Researcher: The target is an exonuclease domain-containing protein from Spirochaetota, possibly just one domain of it: MRYVAIDFETANNDPISACSVGLAKMENGRVVDSYYTLINPPSSYFSPMNISIHGIRPEHVADAPAFDTLWPDMLMFIGDDLLIAHNAPFDIGILRAMLTWYGLPIPSIRYTCTVRISRKVWPELPSHKLTDLSRHFGFDYQAHHALEDAVNCALVFHKACPCPTETEAVEYLMEKGIRFQRMTGGLAPLEPPPQQGGFLL

The starting design is a 78-residue minibinder: MKKIKKKNRKKFFEIMKFLSNFMNEEFRKEMAKIGKFDVKKITDEDMQYIYEKALELNPDFDVEYMLSKYFDLSDLFE

Backbone model:
């Protein structure tokens, strides 16, 4: 099964203020590709608190591309793969906000949330924060770096959903009350990859 | 019932306003009404109400995870 994990870091509390993004492509439990970039946000204001979290300062992004320049490459990297994030409403919300701000169309990408999945699969764990799950499973990473967080999100999904195909993952997660969502719509039923033709099984 | 520490109340309110942009529409409308006013007019009871409603109305958004990015959660409440 192949999927892409996404993580943003933000310069301030504006939904359009993403200053870095990491994408990790997972296939059969292995990272097979990665994408990391700094982003020059619309405003040069970086809150001291956000800097203290991720270490990215205005001078670091001064020569970085704006999100609209980066989006075609990110979209190609994601392709038709399932998108995952740890607390997905946050990262998908940032993505929607930036696409809207730059006048770009919202793609029909399906996505799911590893926080929600981890709470259903491991309800006994005292915490489902990415750092705590990574420590529990012995993953080695540095928190608050967009690519490191994306890689660990992908590893958590593999542990929680050890399904060889997306069809099996859909069935497994549906039994736990979890559905894939689409960026273009509200909550929708979990869907397998699109099939050719009009007759569906 | 846990109270938000006085030192954290202004920051907590501003963070919850921000996070509400990613939350349930009912909660977003509630926060938009409250967010039109100066934080100095928001009572301790309003702060607690905001926290409880965020948890109640947004089961798919991990409020505590996001708050942990801005606060030491052990030091957030009295």
């Amino acid at each position: 099964m192949r999927y892409v994990a996404i993580d943003f870091e933000t310069a301030n509390n504006d939904p359009i203020s993403a200053c870095s993004v990491g994408l990790a492509k997972m296939e059969n439990g292995r990272v097979v590709d990665s994408y990391y970039t700094l982003i020059n946000p619309p405003s040069s204001y970086f809150s001291p608190m956000n800097i203290s979290i991720h270490g990215i300062r205005p001078e670091h992004v001064a020569d970085a591309p704006a999100f609209d320049t980066l989006w075609p490459d990110m979209l190609m990297f994601i392709g038709d793969d399932l998108l995952i994030a740890h607390n997905a409403p946050f990262d998908i919300g940032i993505l929607r906000a930036m696409l809207t701000w730059y006048g770009l169309p919202i793609p029909s990408i399906r996505y799911t949330c590893t926080v929600r999945i981890s709470r259903k699969v491991w309800p006994e764990l005292p915490s489902h924060k990415l750092t705590d799950l990574s420590r529990h499973f012995g993953f080695d990473y540095q928190a608050h770096h967009a690519l490191e967080d994306a890689v660990n999100c992908a590893l958590v999904f593999h542990k929680a959903c050890p399904c060889p195909t997306e069809t099996e993952a859909v069935e497994y997660l549906m039994e736990k009350g979890i559905r894939f969502q689409r960026m273009t719509g509200g909550l929708a039923p979990l869907e397998p990859p699109p099939q050719q033709g009009g007759f569906l099984l | 019932m846990k109270k938000i520490k006085k030192k954290n109340r202004k920051k907590f309110f501003e963070i919850m306003k921000f996070l509400s942009n990613f939350m349930n529409e009912e909660f977003r409308k509630e926060m938009a009404k409250i967010g039109k006013f100066d934080v100095k007019k928001i009572t301790d009871e309003d702060m607690q109400y905001i926290y409880e409603k965020a948890l109640e109305l947004n089961p798919d958004f991990d409020v505590e995870y996001m708050l942990s990015k801005y606060f030491d959660l052990s030091d957030l409440f009295e």

Where do they meet?

Modeller: The binder's first helix lays F18, N21 and F22 over a patch formed by the target's N13, D14, P15, F90, G93 and I94. A binder loop and the fourth helix reach the target's N87, R116, R119 and K129. All structures and binding changes here come from a model's predictions, not from measurement.

Researcher: What does D60V+Y65V do? The binder's D60 forms a salt bridge with the target's R116, and Y65 rests against H86, N87 and K129.

Modeller: This mutant underperforms the starting design in silico, and the model cannot place it with confidence. Valine offers neither a charge for R116 nor a long reach, so either edit could be responsible.

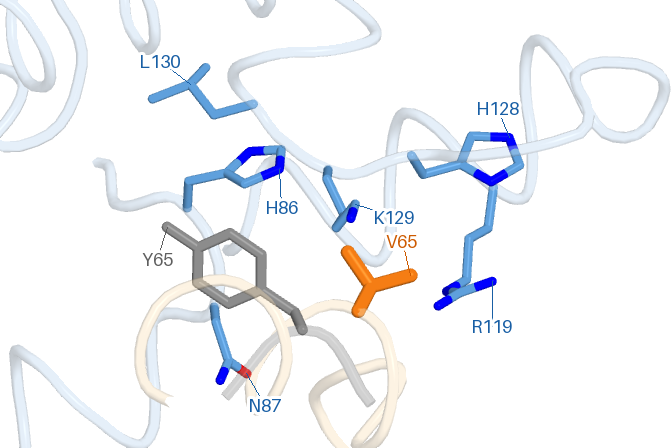
Y65V overlaid on the earlier pose near target H86, N87 and K129, with the old side chain gray, the new one orange and target residues blue. Only one of the repeated predictions is pictured each time, with dashes for its possible hydrogen bonds; a bond that most other predictions lack is treated as absent in the text.

Researcher: And F18E? That binder ring contacts the target's N13, D14 and F90.

Modeller: It is predicted to weaken binding, and no reliable pose emerges. Glutamate probably gives up the packing against F90 while bringing a negative charge close to D14.

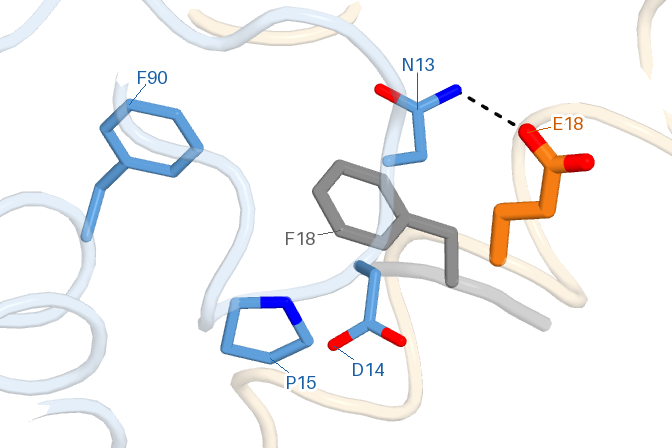
F18E beside target N13, D14, P15 and F90.

Researcher: What about I15H+K17Y? The binder's I15 only grazes the target's N13, and K17 has no consistent partner.

Modeller: The pair outperforms the starting design in silico and becomes the best design so far. H15 just brushes N13 and M49, while Y17 lies against P193 and P194 in the target's tail. Aromatic rings stack well on proline, which makes Y17 the likelier contributor, though the edits arrive together.

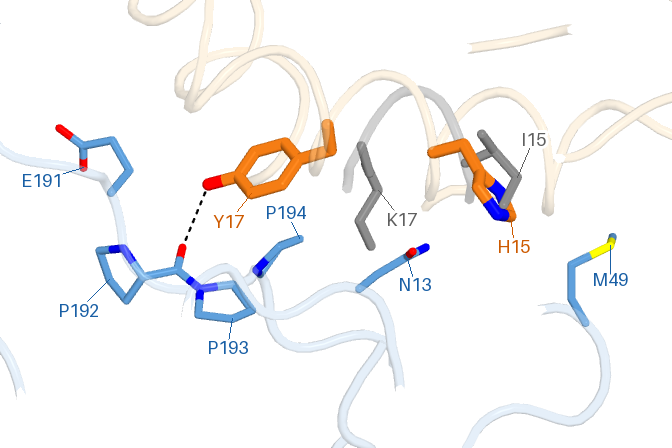
I15H+K17Y with target N13, M49, P193 and P194.

Researcher: How does F18Y+Y65W fare? The binder's F18 now touches the target's P15 as well as N13, D14 and F90, and Y65 still meets H86, N87 and K129.

Modeller: Predicted binding is much weaker than for the best design so far, with no dependable pose. A hydroxyl at 18 may be hard to bury, or tryptophan may crowd position 65.

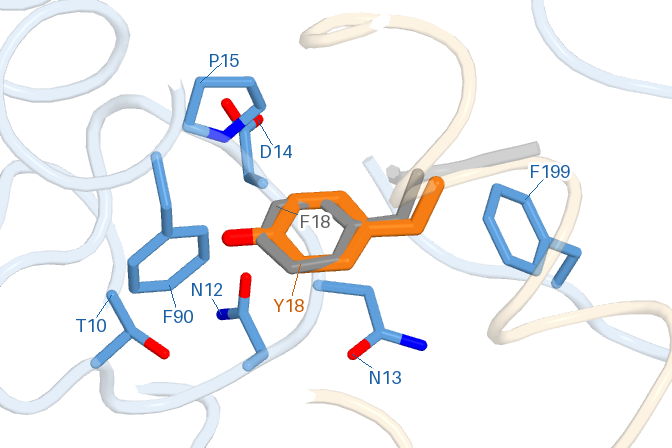
F18Y among target N13, D14, P15 and F90.

Researcher: Take F22W+F61K. The binder's F22 covers the target's P15, F90, G93 and I94, and F61 sits on N87, P89 and F90.

Modeller: It underperforms by a wide margin in silico, and its placement is uncertain. Both original rings flank F90. Tryptophan could overfill one side, and lysine brings charge to a largely nonpolar surface on the other, but their effects cannot be separated.

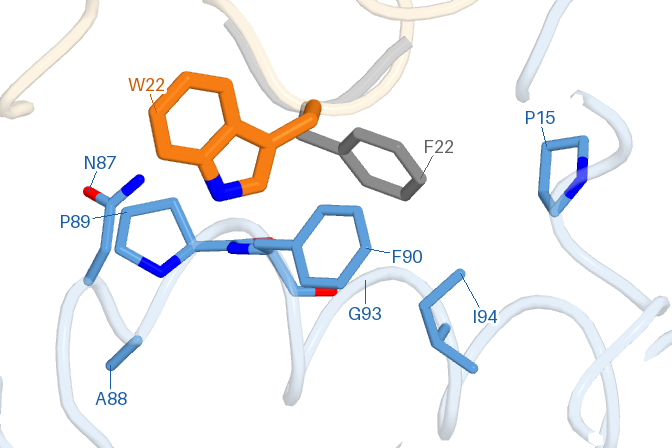
F22W overlaid on the earlier pose near target P15, F90, G93 and I94.

Researcher: What happens with D60F+K69I? The binder's D60 pairs with the target's R116, and K69 lightly touches I53.

Modeller: These edits are predicted to weaken binding greatly, leaving no trustworthy pose. Losing the salt bridge is a plausible cause, although K69I may contribute.

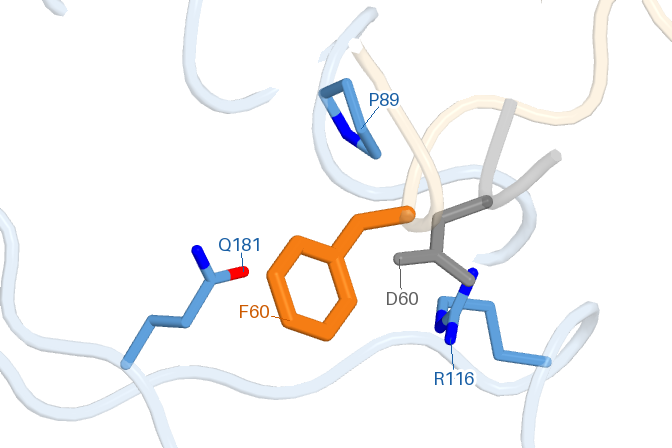
D60F near target P89, R116 and Q181.

Researcher: And Y65Q alone, replacing the binder ring that lies on the target's H86, N87 and K129?

Modeller: It is predicted to strengthen binding and is carried forward. Q65 hydrogen-bonds to N87 and keeps contact with K129, so a flexible amide seems to suit this polar patch better than a ring. Elsewhere, the binder's Y17 gains contact with L190 and E191, including a hydrogen bond to the E191 backbone.

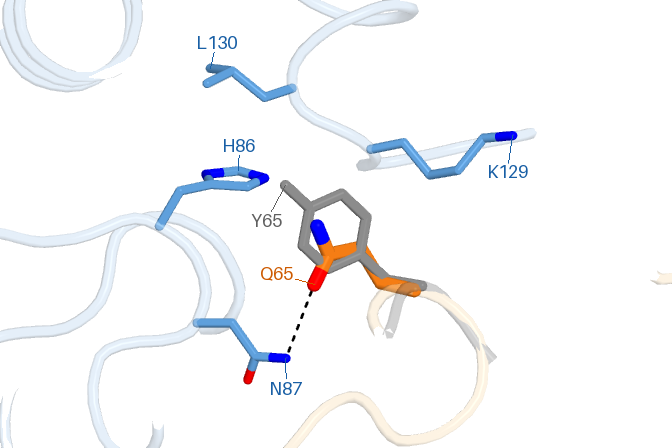
Y65Q with target H86, N87, K129 and L130.

Researcher: What of S20I+D60Y? The binder's S20 hardly reaches the target's L190, while D60 holds its salt bridge to R116.

Modeller: In silico it greatly underperforms the best design so far, and the model finds no convincing pose. Tyrosine cannot replace the charge pairing with R116, which may explain it, but S20I is not tested separately.

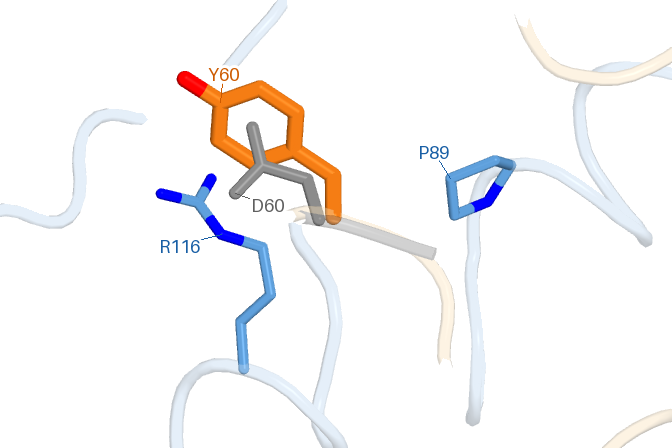
D60Y overlaid on the earlier pose beside target P89 and R116.

Researcher: Suppose Y17K restores the binder's original lysine. Y17 touches the target's L190, E191, P192, P193 and F199, and hydrogen-bonds to the E191 backbone.

Modeller: Predicted binding drops sharply, and the pose becomes unreliable. This single edit isolates the tyrosine's value in this design. Its ring probably gives the proline-rich tail a broad surface to settle on, which lysine lacks.

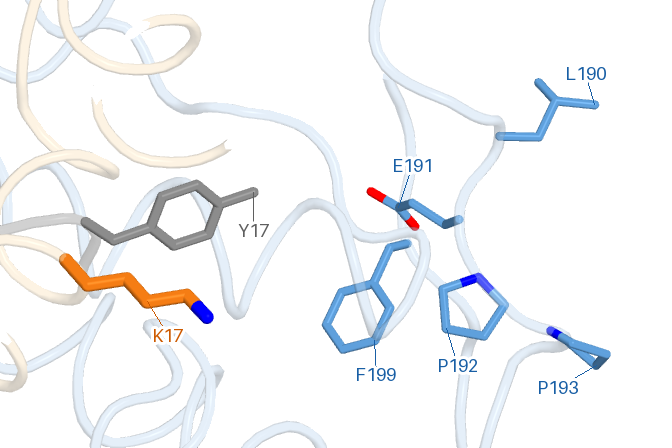
Y17K with target L190, E191, P192, P193 and F199.

Researcher: How about A32R+F61Y? The binder's A32 skims the target's L190, and F61 contacts N87, P89 and F90.

Modeller: The mutant underperforms heavily in silico, without a settled pose. The added hydroxyl may not fit by P89 and F90, or the long arginine may disturb the tail near L190.

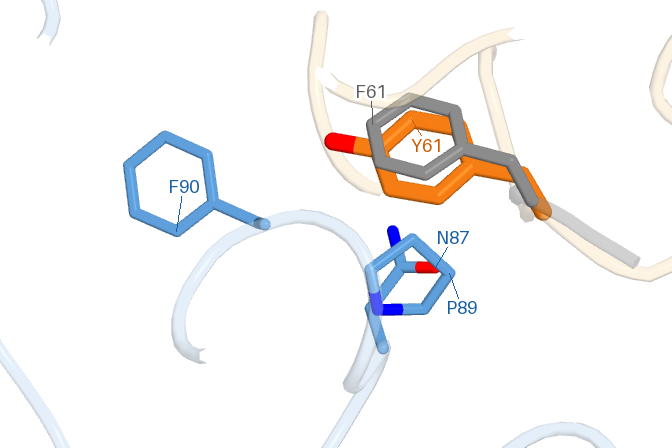
F61Y overlaid on the earlier pose near target N87, P89 and F90.

Researcher: What does F13V do? The binder's F13 leans on the target's P193.

Modeller: It is predicted to weaken binding. V13 has no stable target contact, and the binder also loses Y17's packing on L190 and E191 and Y70's on M49. Valine is probably too short to help hold the tail.

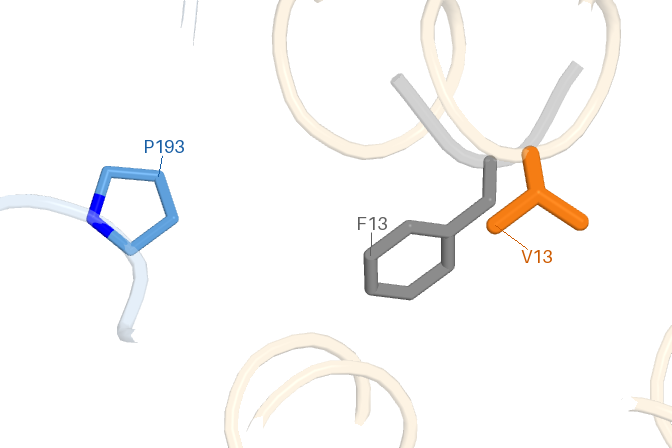
F13V beside target P193.

Researcher: And R28F? The binder's R28 lies along the target's L187 and hydrogen-bonds to the backbone of A188.

Modeller: That underperforms in silico. The pose shifts, F28 finds no steady partner, and Y17 loses its contacts with L190 and E191, hydrogen bond included. Phenylalanine cannot donate a hydrogen bond, so it likely releases a tether on the tail.

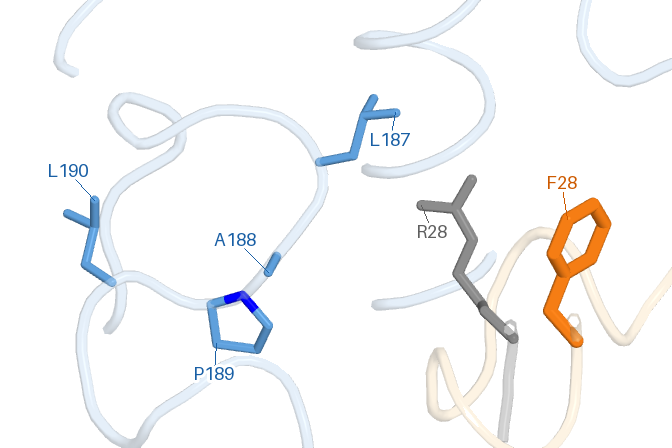
R28F with target L187, A188, P189 and L190.

Researcher: Consider H15V+D62S. The binder's H15 barely meets the target's N13 and M49. D62 has a backbone hydrogen bond to N87, contact with V115 and a salt bridge to R119.

Modeller: Together they are predicted to strengthen binding, and both enter the best design so far. V15 packs against M49. S62 gives up the salt bridge but keeps the backbone hydrogen bond and nestles against N87 and V115. The pose shifts: the binder's P59 backbone now hydrogen-bonds to R119, E64 reaches K129 and Q65 reaches H86, while Y17 loses L190 and E191. The smaller serine may let the loop seat better, though neither edit can take sole credit.

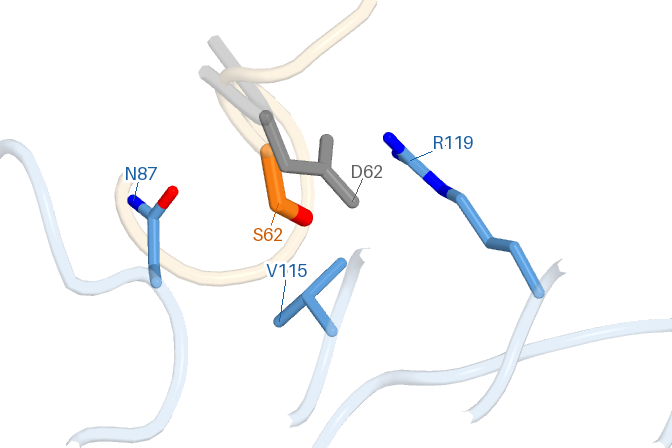
D62S with target N87, V115 and R119.

Researcher: What about F13I+L55K? The binder's F13 now rests on the target's F199, and L55 has no regular target contact.

Modeller: This pair underperforms the best design so far in silico. Neither new residue holds on to the target, and the binder's E64 loses K129, although F61 gains F90. As with valine, position 13 may miss its ring, but L55K could also unsettle the binder's third helix.

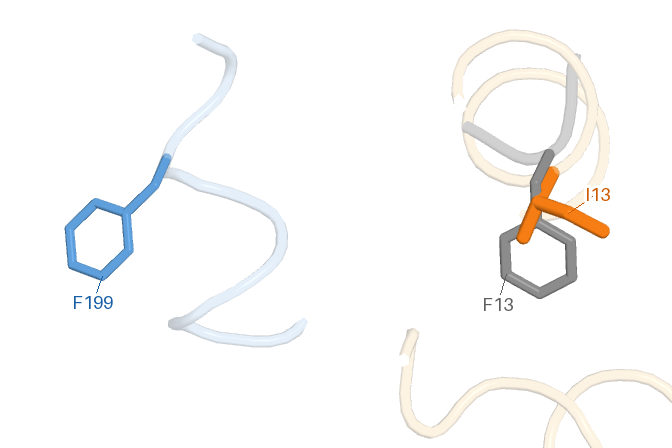
F13I beside target F199.

Researcher: And N21H+M47G? The binder's N21 touches the target's P15, while M47 makes no lasting contact with the target.

Modeller: They are predicted to weaken binding substantially. H21 still touches P15 and G47 remains off the interface, so the contacts don't explain it. Glycine might destabilize the third helix.

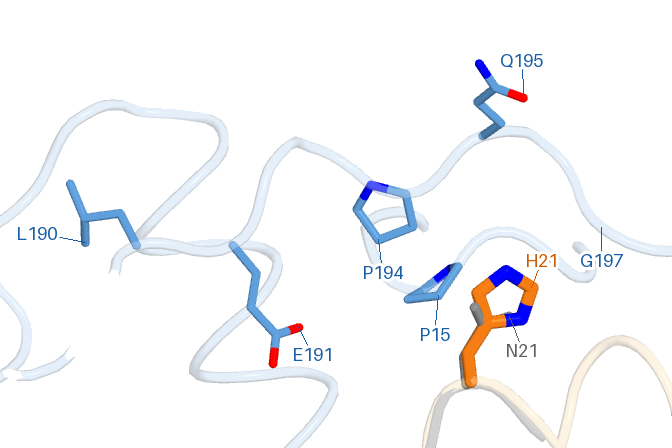
N21H near target P15, L190 and E191.

Researcher: How does K11F+D60Q do? The binder's K11 lies against the target's M49, and D60 is salt-bridged to R116.

Modeller: It underperforms severely in silico and cannot be positioned reliably. Even polar glutamine lacks the charge to pair with R116. That fits the other mutants at position 60, though each carries a second edit, as this one does.

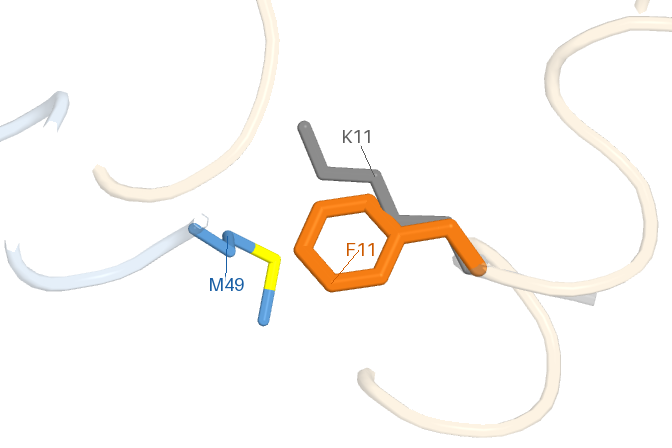
K11F overlaid on the earlier pose beside target M49.

Researcher: What about F18G+M66R? The binder's F18 spans the target's N13, D14, P15 and F90, and M66 also touches F90.

Modeller: A large weakening of binding is predicted, with no credible pose. Glycine removes the ring and may loosen the first helix, while arginine puts a long, positive side chain by F90. Either could be costly.

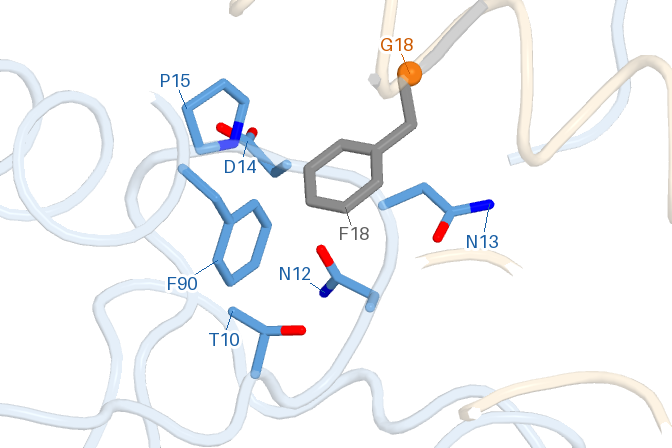
F18G overlaid on the earlier pose near target N13, D14, P15 and F90.

Researcher: And M66E by itself, changing the binder methionine that rests on the target's F90?

Modeller: It outperforms the best design so far in silico and is kept. E66 still packs on F90 and adds a hydrogen bond to N87, probably because its carbon stem covers the ring while its carboxylate reaches the amide. The binder's F61 picks up F90 and Q65 picks up N87, while L73 loses K129.

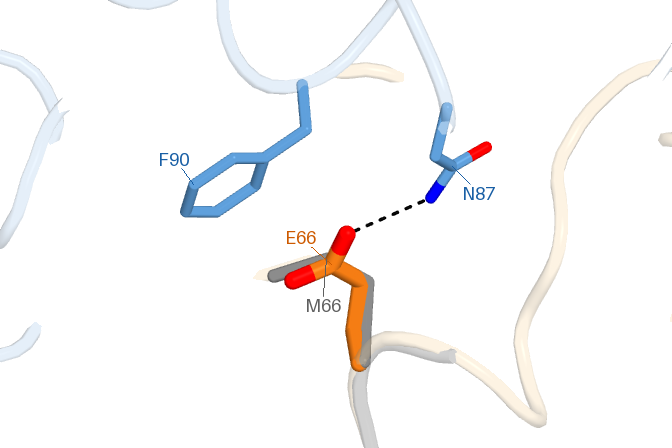
M66E with target N87 and F90.

Researcher: Which design comes out best overall?

Modeller: The one carrying I15V+K17Y+D62S+Y65Q+M66E: MKKIKKKNRKKFFEVMYFLSNFMNEEFRKEMAKIGKFDVKKITDEDMQYIYEKALELNPDFSVEQELSKYFDLSDLFE

It is predicted to bind far more strongly than the starting design, and the model is confident of its interface.

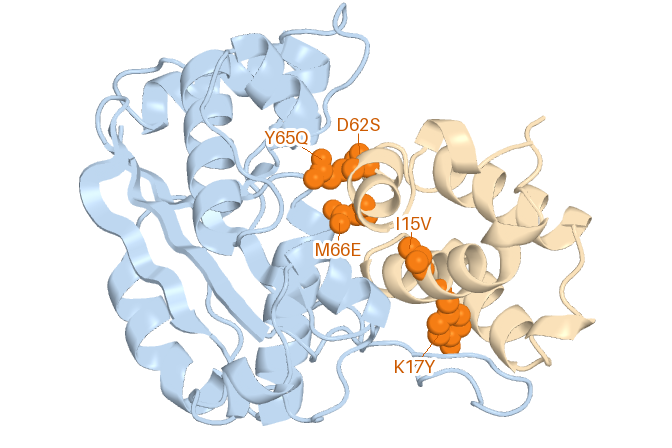
The whole final complex, with the target pale blue, the binder pale orange and side chains that differ from the start as orange spheres.

Researcher: So what does this target want from a binder?

Modeller: The predictions favor a nonpolar core around the target's P15, P89 and F90, supplied by the binder's F18, F22 and F61. The target's tail seems to want aromatic rings at binder positions 13 and 17, with Y17 and R28 also hydrogen-bonding to its backbone. Around the target's N87, the predictions favor polar side chains, Q65 and E66, with a small S62 alongside, though serine is only tested together with V15. An acidic residue at 60 appears worth keeping for the target's R116.

The predictions argue against an acid at 18, lysine at 17, a short branched side chain at 13 and phenylalanine at 28. More tentatively, since the evidence comes from paired edits, they also disfavor enlarging the core rings, removing the charge at 60 and placing glycine in the helices.